Reshaping a nanobody against a Prasinovirus adenosylmethionine decarboxylase

How does a binder cover oily side chains that lie among charges? This site on adenosylmethionine decarboxylase, from an unclassified Prasinovirus, poses that problem: its helices present phenylalanine and isoleucines beside arginine and lysines. Burying nonpolar surface is generally favorable, but stripping water from an unpaired charge is costly.

Target sequence, possibly a single domain: MKHLIGLLEDCEIKTIQELDERMTRVAKFCEFTVVSQAFHQFEPFGATGVLVLAESHFSAHTYPEHRKVYLDVFCCSADFDPKKCAKIIEIIFGGKLEWQVVIR

Starting nanobody sequence: QVQLQESGGGLVQAGGSLRLSCVASGRTNDDYYDVWFRQAPGKERKFVAAILEDLIRYAESVKGRFTISRDNAKNTVHLQMNSLKPEDTAVYYCHSFDVRSGQEYWGKGTQVTVSS

Modelled complex:
Amino acid sequence: MKHLIGLLEDCEIKTIQELDERMTRVAKFCEFTVVSQAFHQFEPFGATGVLVLAESHFSAHTYPEHRKVYLDVFCCSADFDPKKCAKIIEIIFGGKLEWQVVIR
Amino acid sequence: QVQLQESGGGLVQAGGSLRLSCVASGRTNDDYYDVWFRQAPGKERKFVAAILEDLIRYAESVKGRFTISRDNAKNTVHLQMNSLKPEDTAVYYCHSFDVRSGQEYWGKGTQVTVSS
Repeated sequence: MKHLIGLLEDCEIKTIQELDERMTRVAKFCEFTVVSQAFHQFEPFGATGVLVLAESHFSAHTYPEHRKVYLDVFCCSADFDPKKCAKIIEIIFGGKLEWQVVIR
Repeated sequence: QVQLQESGGGLVQAGGSLRLSCVASGRTNDDYYDVWFRQAPGKERKFVAAILEDLIRYAESVKGRFTISRDNAKNTVHLQMNSLKPEDTAVYYCHSFDVRSGQEYWGKGTQVTVSS
């Protein structure tokens, strides 16, 4: 199974609303089925979000003070294409994504 | 096969305006990330503007002067370029990324020349 691990540079996301919108749109274009979610707002800003997918997850942690987002996508689908997913993440979130795939 | 054709380039005086168009043929859906790039002689190709649905992005050097838009009914992406400067002189390329398939497509480019 493939586990995409990534770090977005030059990406400033401060709120749950911004993060939710972007993660949900990535899930839409990657054709993930979202079954539940959890978000936490940090003060003065910054957020953590997890989308629970049908057989997987998509998580992100934002550090807007450093203009970074740490994220991972673990997907059990045979059709999961990490390279396409990484491109979609970069398009939707903005900034520059550094990523790798861990086979688990 | 998706094919992209740019038009609307030309010679214009500084402070003037041009409207570029990129017509796409062969698209099977509307889920395309469309981008304008430009390349000055001897320079690397640089991002100018992009559009996907209501998501719009601009390079800092063109914000407030350029406007990207898309007409899905005509499969056309536009770049309205106002307050043009000599440093905007470049070949402008249309690029398209099919979000569903992951395929990428490039146009042949259109020359924009801004004289002082």

Numbering runs sequentially along each chain and follows no antibody scheme. Every effect comes from comparing modelled interfaces, so structures and outcomes alike are computed, not measured. All substitutions are in the nanobody's binding loops, CDR1 to CDR3. Each mutant is built on and compared with the template, the best design so far, which changes only where stated.

1. What does Tyr33Phe + Ser101Asp do? The pair is predicted to diminish binding. In CDR1, Tyr33 rests on target Ile91, while Phe33 also reaches Phe29, Ile88 and Ile92. Position 101 in CDR3 only grazes target Lys84 either way. However, binder Asp31 and Glu53 leave target Phe29, and binder Arg57 loses its hydrogen bond to the target's Ile91 backbone. These losses may outweigh the added packing.

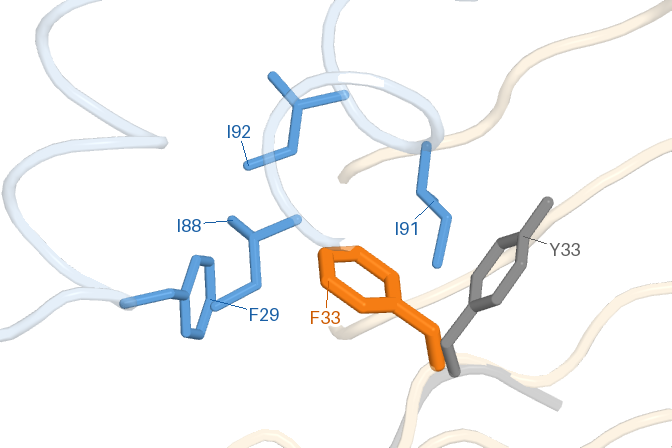
Tyr33Phe beside target Phe29, Ile88, Ile91 and Ile92, with the old side chain gray, the new one orange and target residues blue. In every panel, a dashed line is a polar contact in that particular model; a bond that most other predictions lack is treated as absent in the text.

2. How does Leu52Trp + Val99Asp fare? This mutant is far less likely to bind, by the model, which cannot place it reliably. In the template, Leu52 of CDR2 and Val99 of CDR3 both lean on target Phe29, and Val99 also meets Ile88. Tryptophan may be too bulky, or aspartate too polar.

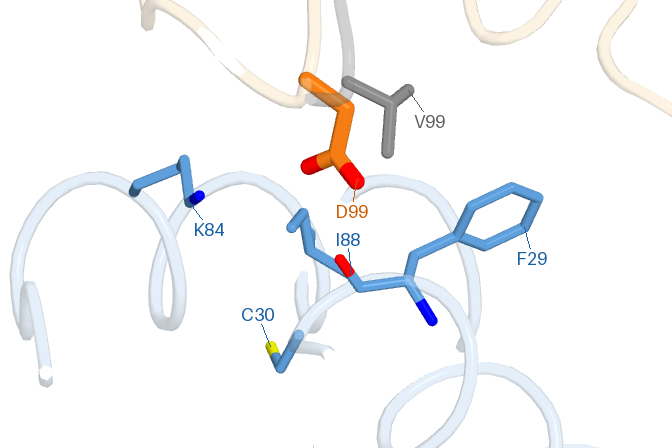
Val99Asp laid onto the template's pose, near target Phe29, Lys84 and Ile88.

3. What follows from Asp54Pro + Arg57Thr in CDR2? Predicted binding falls sharply, and no dependable pose emerges. Binder Asp54 forms a salt bridge with target Arg25, and Arg57 hydrogen-bonds to the backbone of target Ile91 and Ile92. Proline has no charge and threonine little reach, so either could be responsible.

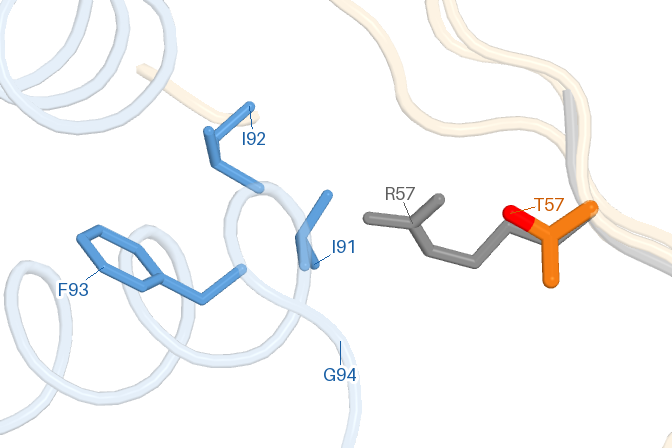
Arg57Thr laid onto the template's pose, near target Ile91, Ile92, Phe93 and Gly94.

4. What about Leu55Val + Ile56Thr, also in CDR2? The model makes binding much less likely and settles on no clear arrangement. Binder Leu55 lies against target Ile91 and Ile92, which the shorter valine may struggle to reach. Ile56 has no lasting target contact, though replacing it could disturb the loop.

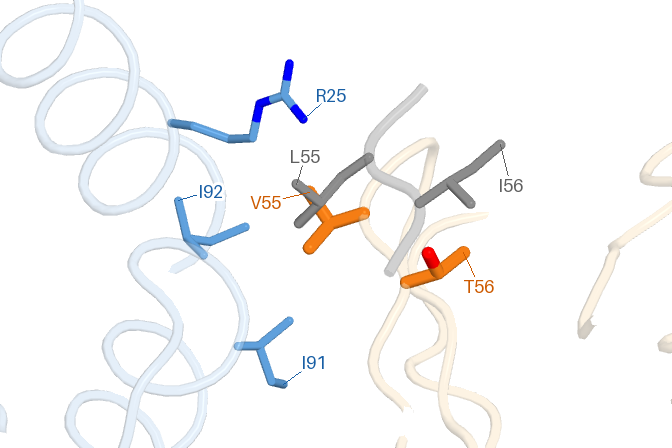
Leu55Val + Ile56Thr with target Arg25, Ile91 and Ile92.

5. How does Leu55Arg compare? It is predicted to diminish binding greatly. The new arginine trades leucine's packing on target Ile91 and Ile92 for contact with Arg25 and a hydrogen bond to the Ile92 backbone. It also brings positive charge close to target Arg22 and Arg25, so repulsion is a plausible cause. Binder Arg57 loses its bond to target Ile91 as well.

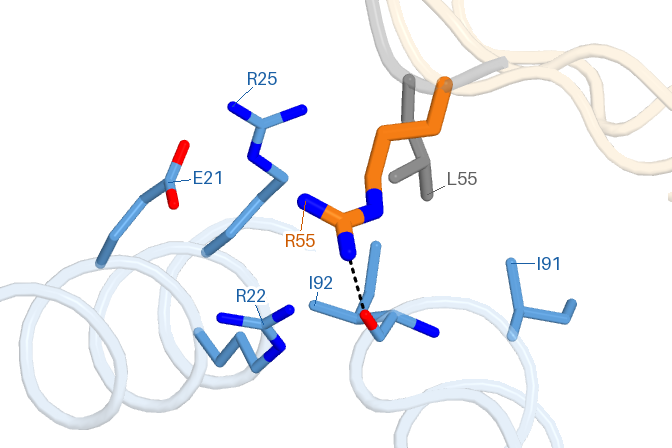
Leu55Arg among target Arg22, Arg25, Ile91 and Ile92.

6. Where does Leu55Ile + Arg57Asn lead? The mutant is less likely to bind, by the model. Binder Ile55 keeps target Ile92 and exchanges Ile91 for Arg25, while Asn57 makes no stable contact. Losing arginine's hydrogen bonds to the target backbone is a reasonable explanation, although the substitutions are not tested separately.

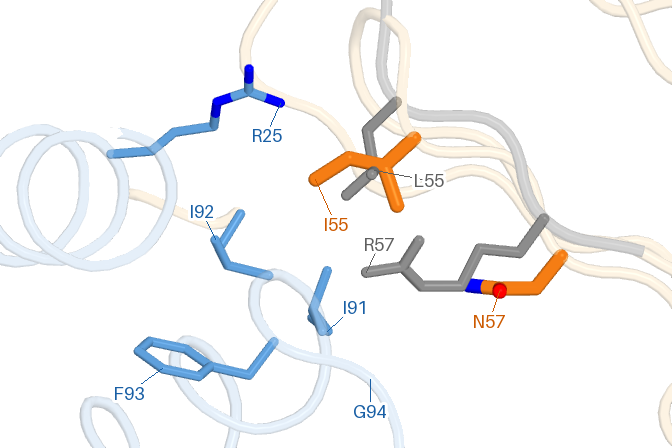
Leu55Ile + Arg57Asn near target Arg25, Ile91 and Ile92.

7. What happens with Val99Glu? Predicted binding drops steeply, leaving no trustworthy pose. The template's valine sits against target Phe29 and Ile88, neither of which can pair with a carboxylate. This lone substitution suggests that position 99 needs a nonpolar side chain, which also fits the earlier aspartate mutant.

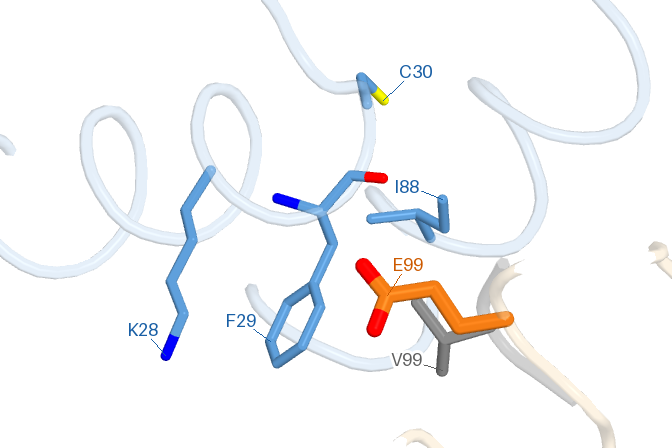
Val99Glu laid onto the template's pose, near target Lys28, Phe29 and Ile88.

8. What is the effect of Arg57Val + Arg100His? Binding becomes far less likely, by the model, and the nanobody's placement is uncertain. Valine cannot reproduce the side-chain hydrogen bonds of binder Arg57. In CDR3, Arg100 has a backbone hydrogen bond with target Lys84, and whether histidine keeps it is unknown.

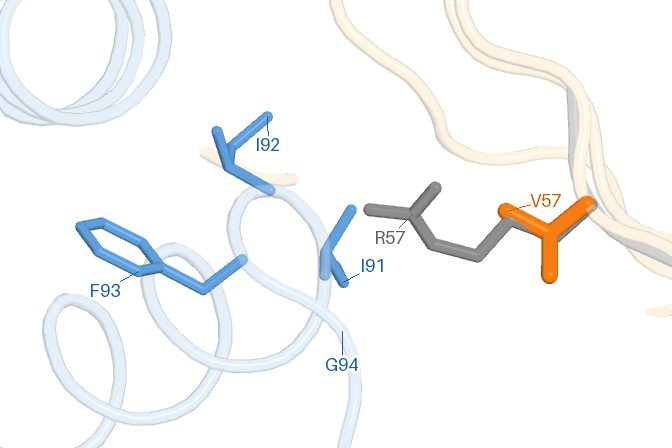
Arg57Val laid onto the template's pose, near target Ile91, Ile92, Phe93 and Gly94.

9. What does Val99Leu bring? It is predicted to boost binding, and the mutant becomes the template. Leucine touches the same target residues as valine, Phe29 and Ile88, so the contacts alone do not explain the gain. Its extra carbon may fill the nonpolar space more snugly.

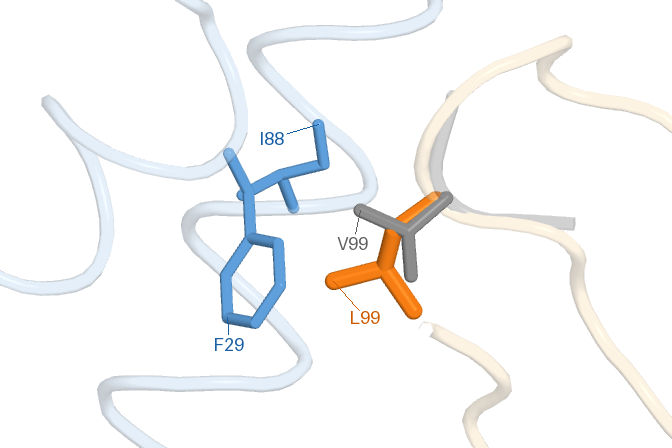
Val99Leu beside target Phe29 and Ile88.

10. How does Leu55Ile + Phe97Trp turn out? This mutant is more likely to bind, by the model, and both substitutions are carried forward. In CDR3, Phe97 covers target Lys87 and Ile91, while Trp97 extends to Lys84 and Ile88 too. Its broad ring probably suits both the isoleucines and the lysines' hydrocarbon stems. Binder Ile55 adds target Arg25 to its Ile92 contact, and Leu52 gains target Ile91. Binder Arg57 loses its bond to target Ile92 but escapes the like charge of Arg22. Neither substitution can take sole credit.

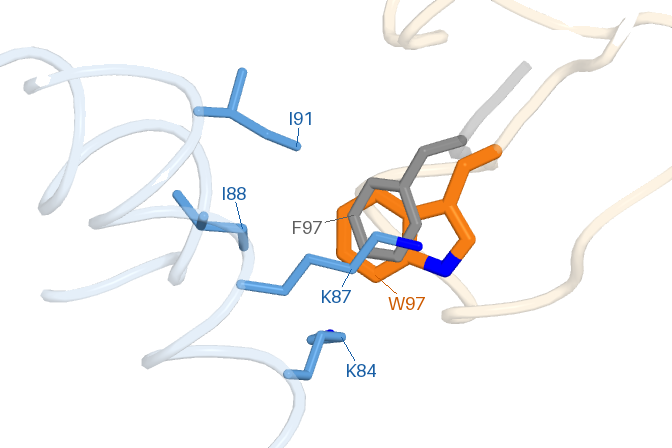
Phe97Trp with target Lys84, Lys87, Ile88 and Ile91.

11. What comes of Glu53Met + Ile55Leu in CDR2? The pair is predicted to diminish binding severely. Binder Glu53 forms salt bridges with target Arg25 and Lys28 and rests on Phe29, whereas methionine merely brushes Phe29. Leu55 gives up target Arg25, and binder Leu52 and Leu99 lose target Ile91 and Ile88, respectively. Since earlier templates accommodate Leu55, the missing charge is the likelier cause.

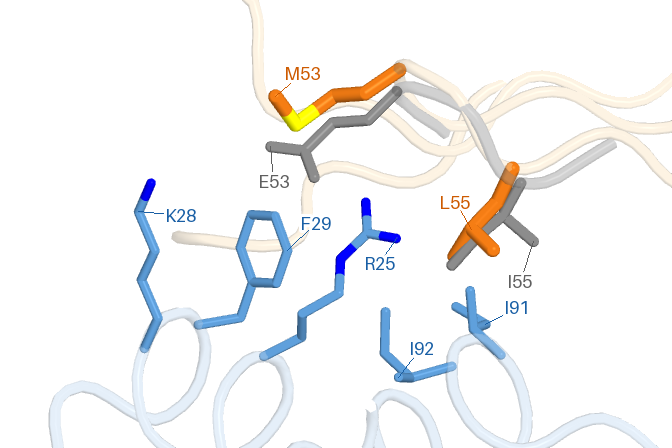
Glu53Met + Ile55Leu near target Arg25, Lys28, Phe29 and Ile92.

12. And Tyr33His + Trp97Leu? By the model, binding is less likely. Binder His33 touches target Ile91 as tyrosine does, but Leu97 retains only target Lys87, and Leu99 slips off target Ile88. Binder Glu104 gains a salt bridge with target Lys87, and Arg57 regains its bond to target Ile92, yet these apparently cannot offset the lost packing.

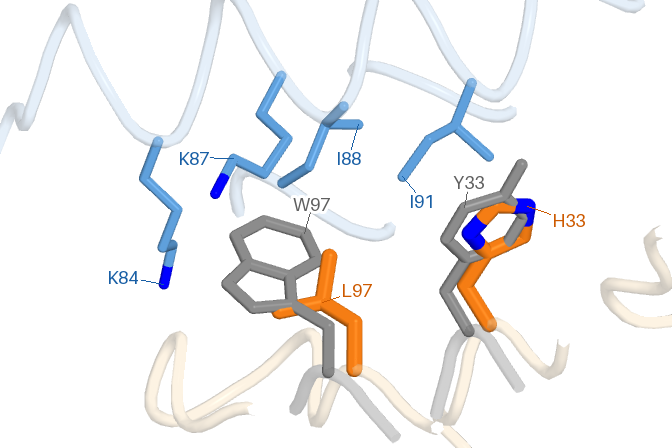
Tyr33His + Trp97Leu with target Lys84, Lys87, Ile88 and Ile91.

13. What does Asp31Trp + Leu52Phe change? Together they are predicted to boost binding, and both enter the template. In CDR1, Trp31 keeps aspartate's contact with target Phe29 and adds the target's Glu31. Binder Phe52 reaches target Ile92 as well as Phe29 and Ile91. The wider aromatic cover, from either or both, seems to outweigh the loss of binder Glu53's salt bridge with target Lys28.

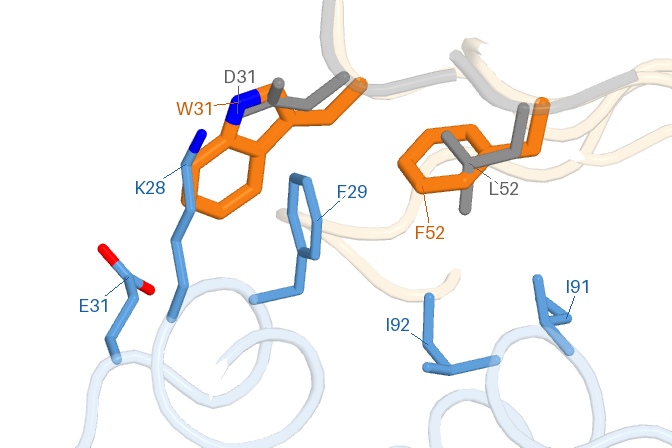
Asp31Trp + Leu52Phe near target Phe29, Glu31, Ile91 and Ile92.

14. How does the model respond to Trp97Glu + Ser101Asp? It finds this mutant much less likely to bind. Binder Glu97 forms a salt bridge with target Lys87 but gives up tryptophan's broad packing, and Asp101 loses serine's faint touch on target Lys84. Binder Phe52 leaves target Ile92, and Leu99 shifts from target Phe29 to Ile91. An ion pair appears to be a poor replacement for the ring.

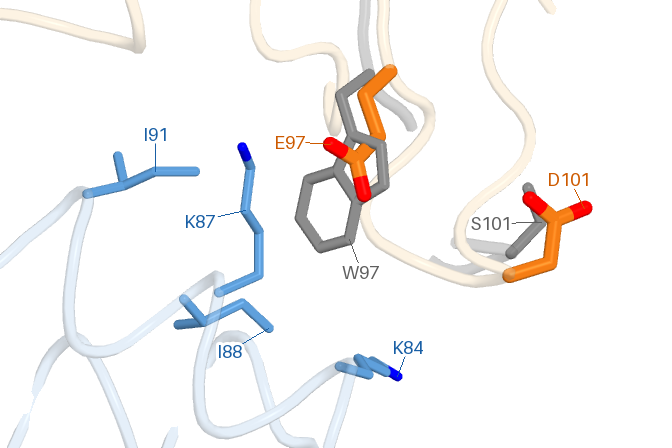
Trp97Glu + Ser101Asp with target Lys84, Lys87, Ile88 and Ile91.

15. What does Trp97Val do alone? A large loss of binding is predicted. Valine holds no consistent contact with the target. Binder Tyr33 picks up target Lys87, and Leu99 again trades target Phe29 for Ile91. Being nonpolar is apparently not enough at position 97, where size seems to matter too.

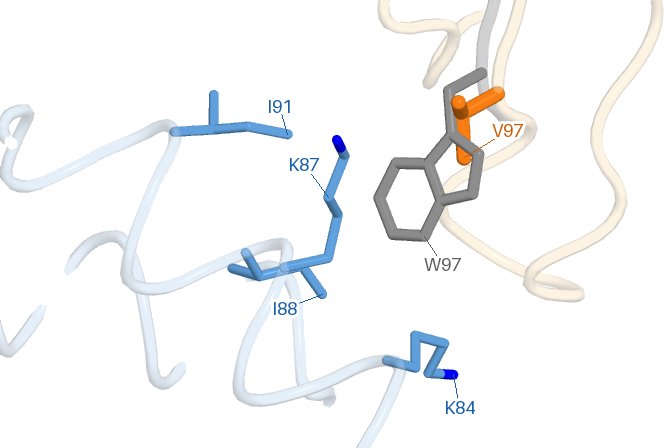
Trp97Val with target Lys84, Lys87, Ile88 and Ile91.

16. What is the result of Glu53Tyr? It is predicted to diminish binding strongly. Tyrosine still lies on target Phe29 but cannot keep glutamate's salt bridge with Arg25. Binder Trp97 also loses target Ile91, while Tyr33 gains target Lys87. Taken with the methionine mutant, this points to a need for negative charge at position 53.

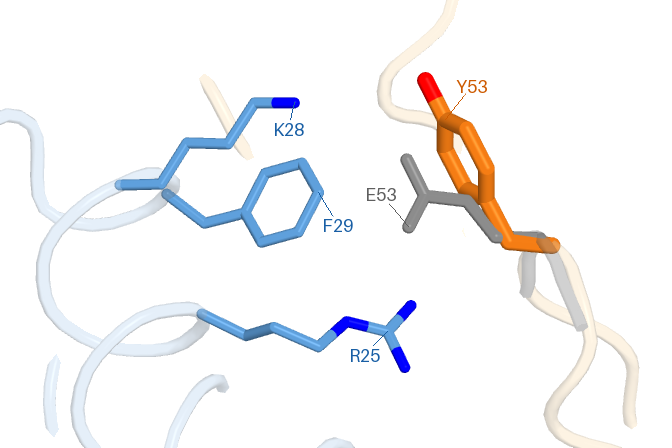
Glu53Tyr near target Arg25, Lys28 and Phe29.

17. How does Trp31Ile + Leu99Phe perform? The model rates it less likely to bind. Binder Ile31 keeps target Phe29 but not Glu31, while Phe99 adds target Ile91 to Phe29 and Ile88. Binder Glu53 leaves target Phe29, and Arg100 loses a salt bridge with target Glu31. Reduced cover at position 31 or crowding at 99 could explain the decline.

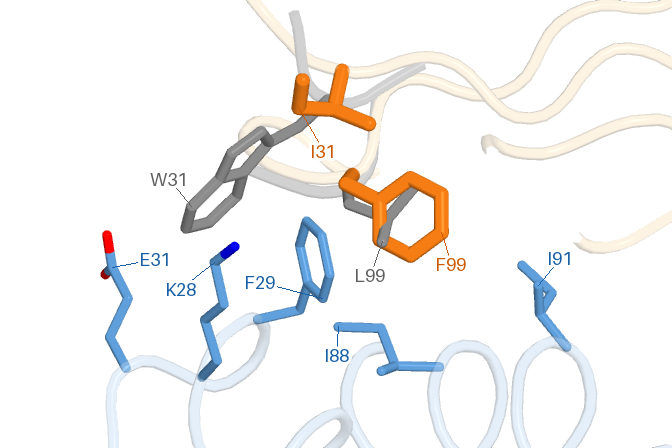
Trp31Ile + Leu99Phe near target Phe29, Glu31, Ile88 and Ile91.

The best design overall is mutant 13, carrying Asp31Trp + Leu52Phe + Leu55Ile + Phe97Trp + Val99Leu. By the model, it is far more likely to bind than the starting nanobody, and its interface is predicted with confidence.

Final sequence: QVQLQESGGGLVQAGGSLRLSCVASGRTNDWYYDVWFRQAPGKERKFVAAIFEDIIRYAESVKGRFTISRDNAKNTVHLQMNSLKPEDTAVYYCHSWDLRSGQEYWGKGTQVTVSS

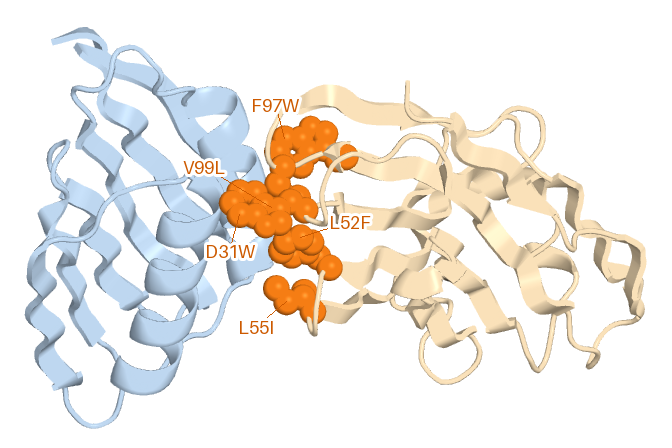
The whole final complex, with the target pale blue, the binder pale orange and side chains that differ from the start as orange spheres.

What does this target want? The predictions favor broad nonpolar cover of its Phe29, Ile88, Ile91 and Ile92. On the binder, that means a large aromatic at 97, leucine at 99, Tyr33 retained, and Trp31, Phe52 and Ile55, although those three are supported only in combinations. Around this patch, they favor keeping binder Glu53 and Asp54 paired with target Arg25, Arg57 bonded to the target's Ile91 backbone, and Arg100 engaged with target Glu31 and Lys84. Of these polar residues, only Glu53 is tested alone. The predictions argue against an acid at binder position 99, a positive charge at 55, a small or acidic side chain at 97, and giving up the charge at 53 for more packing.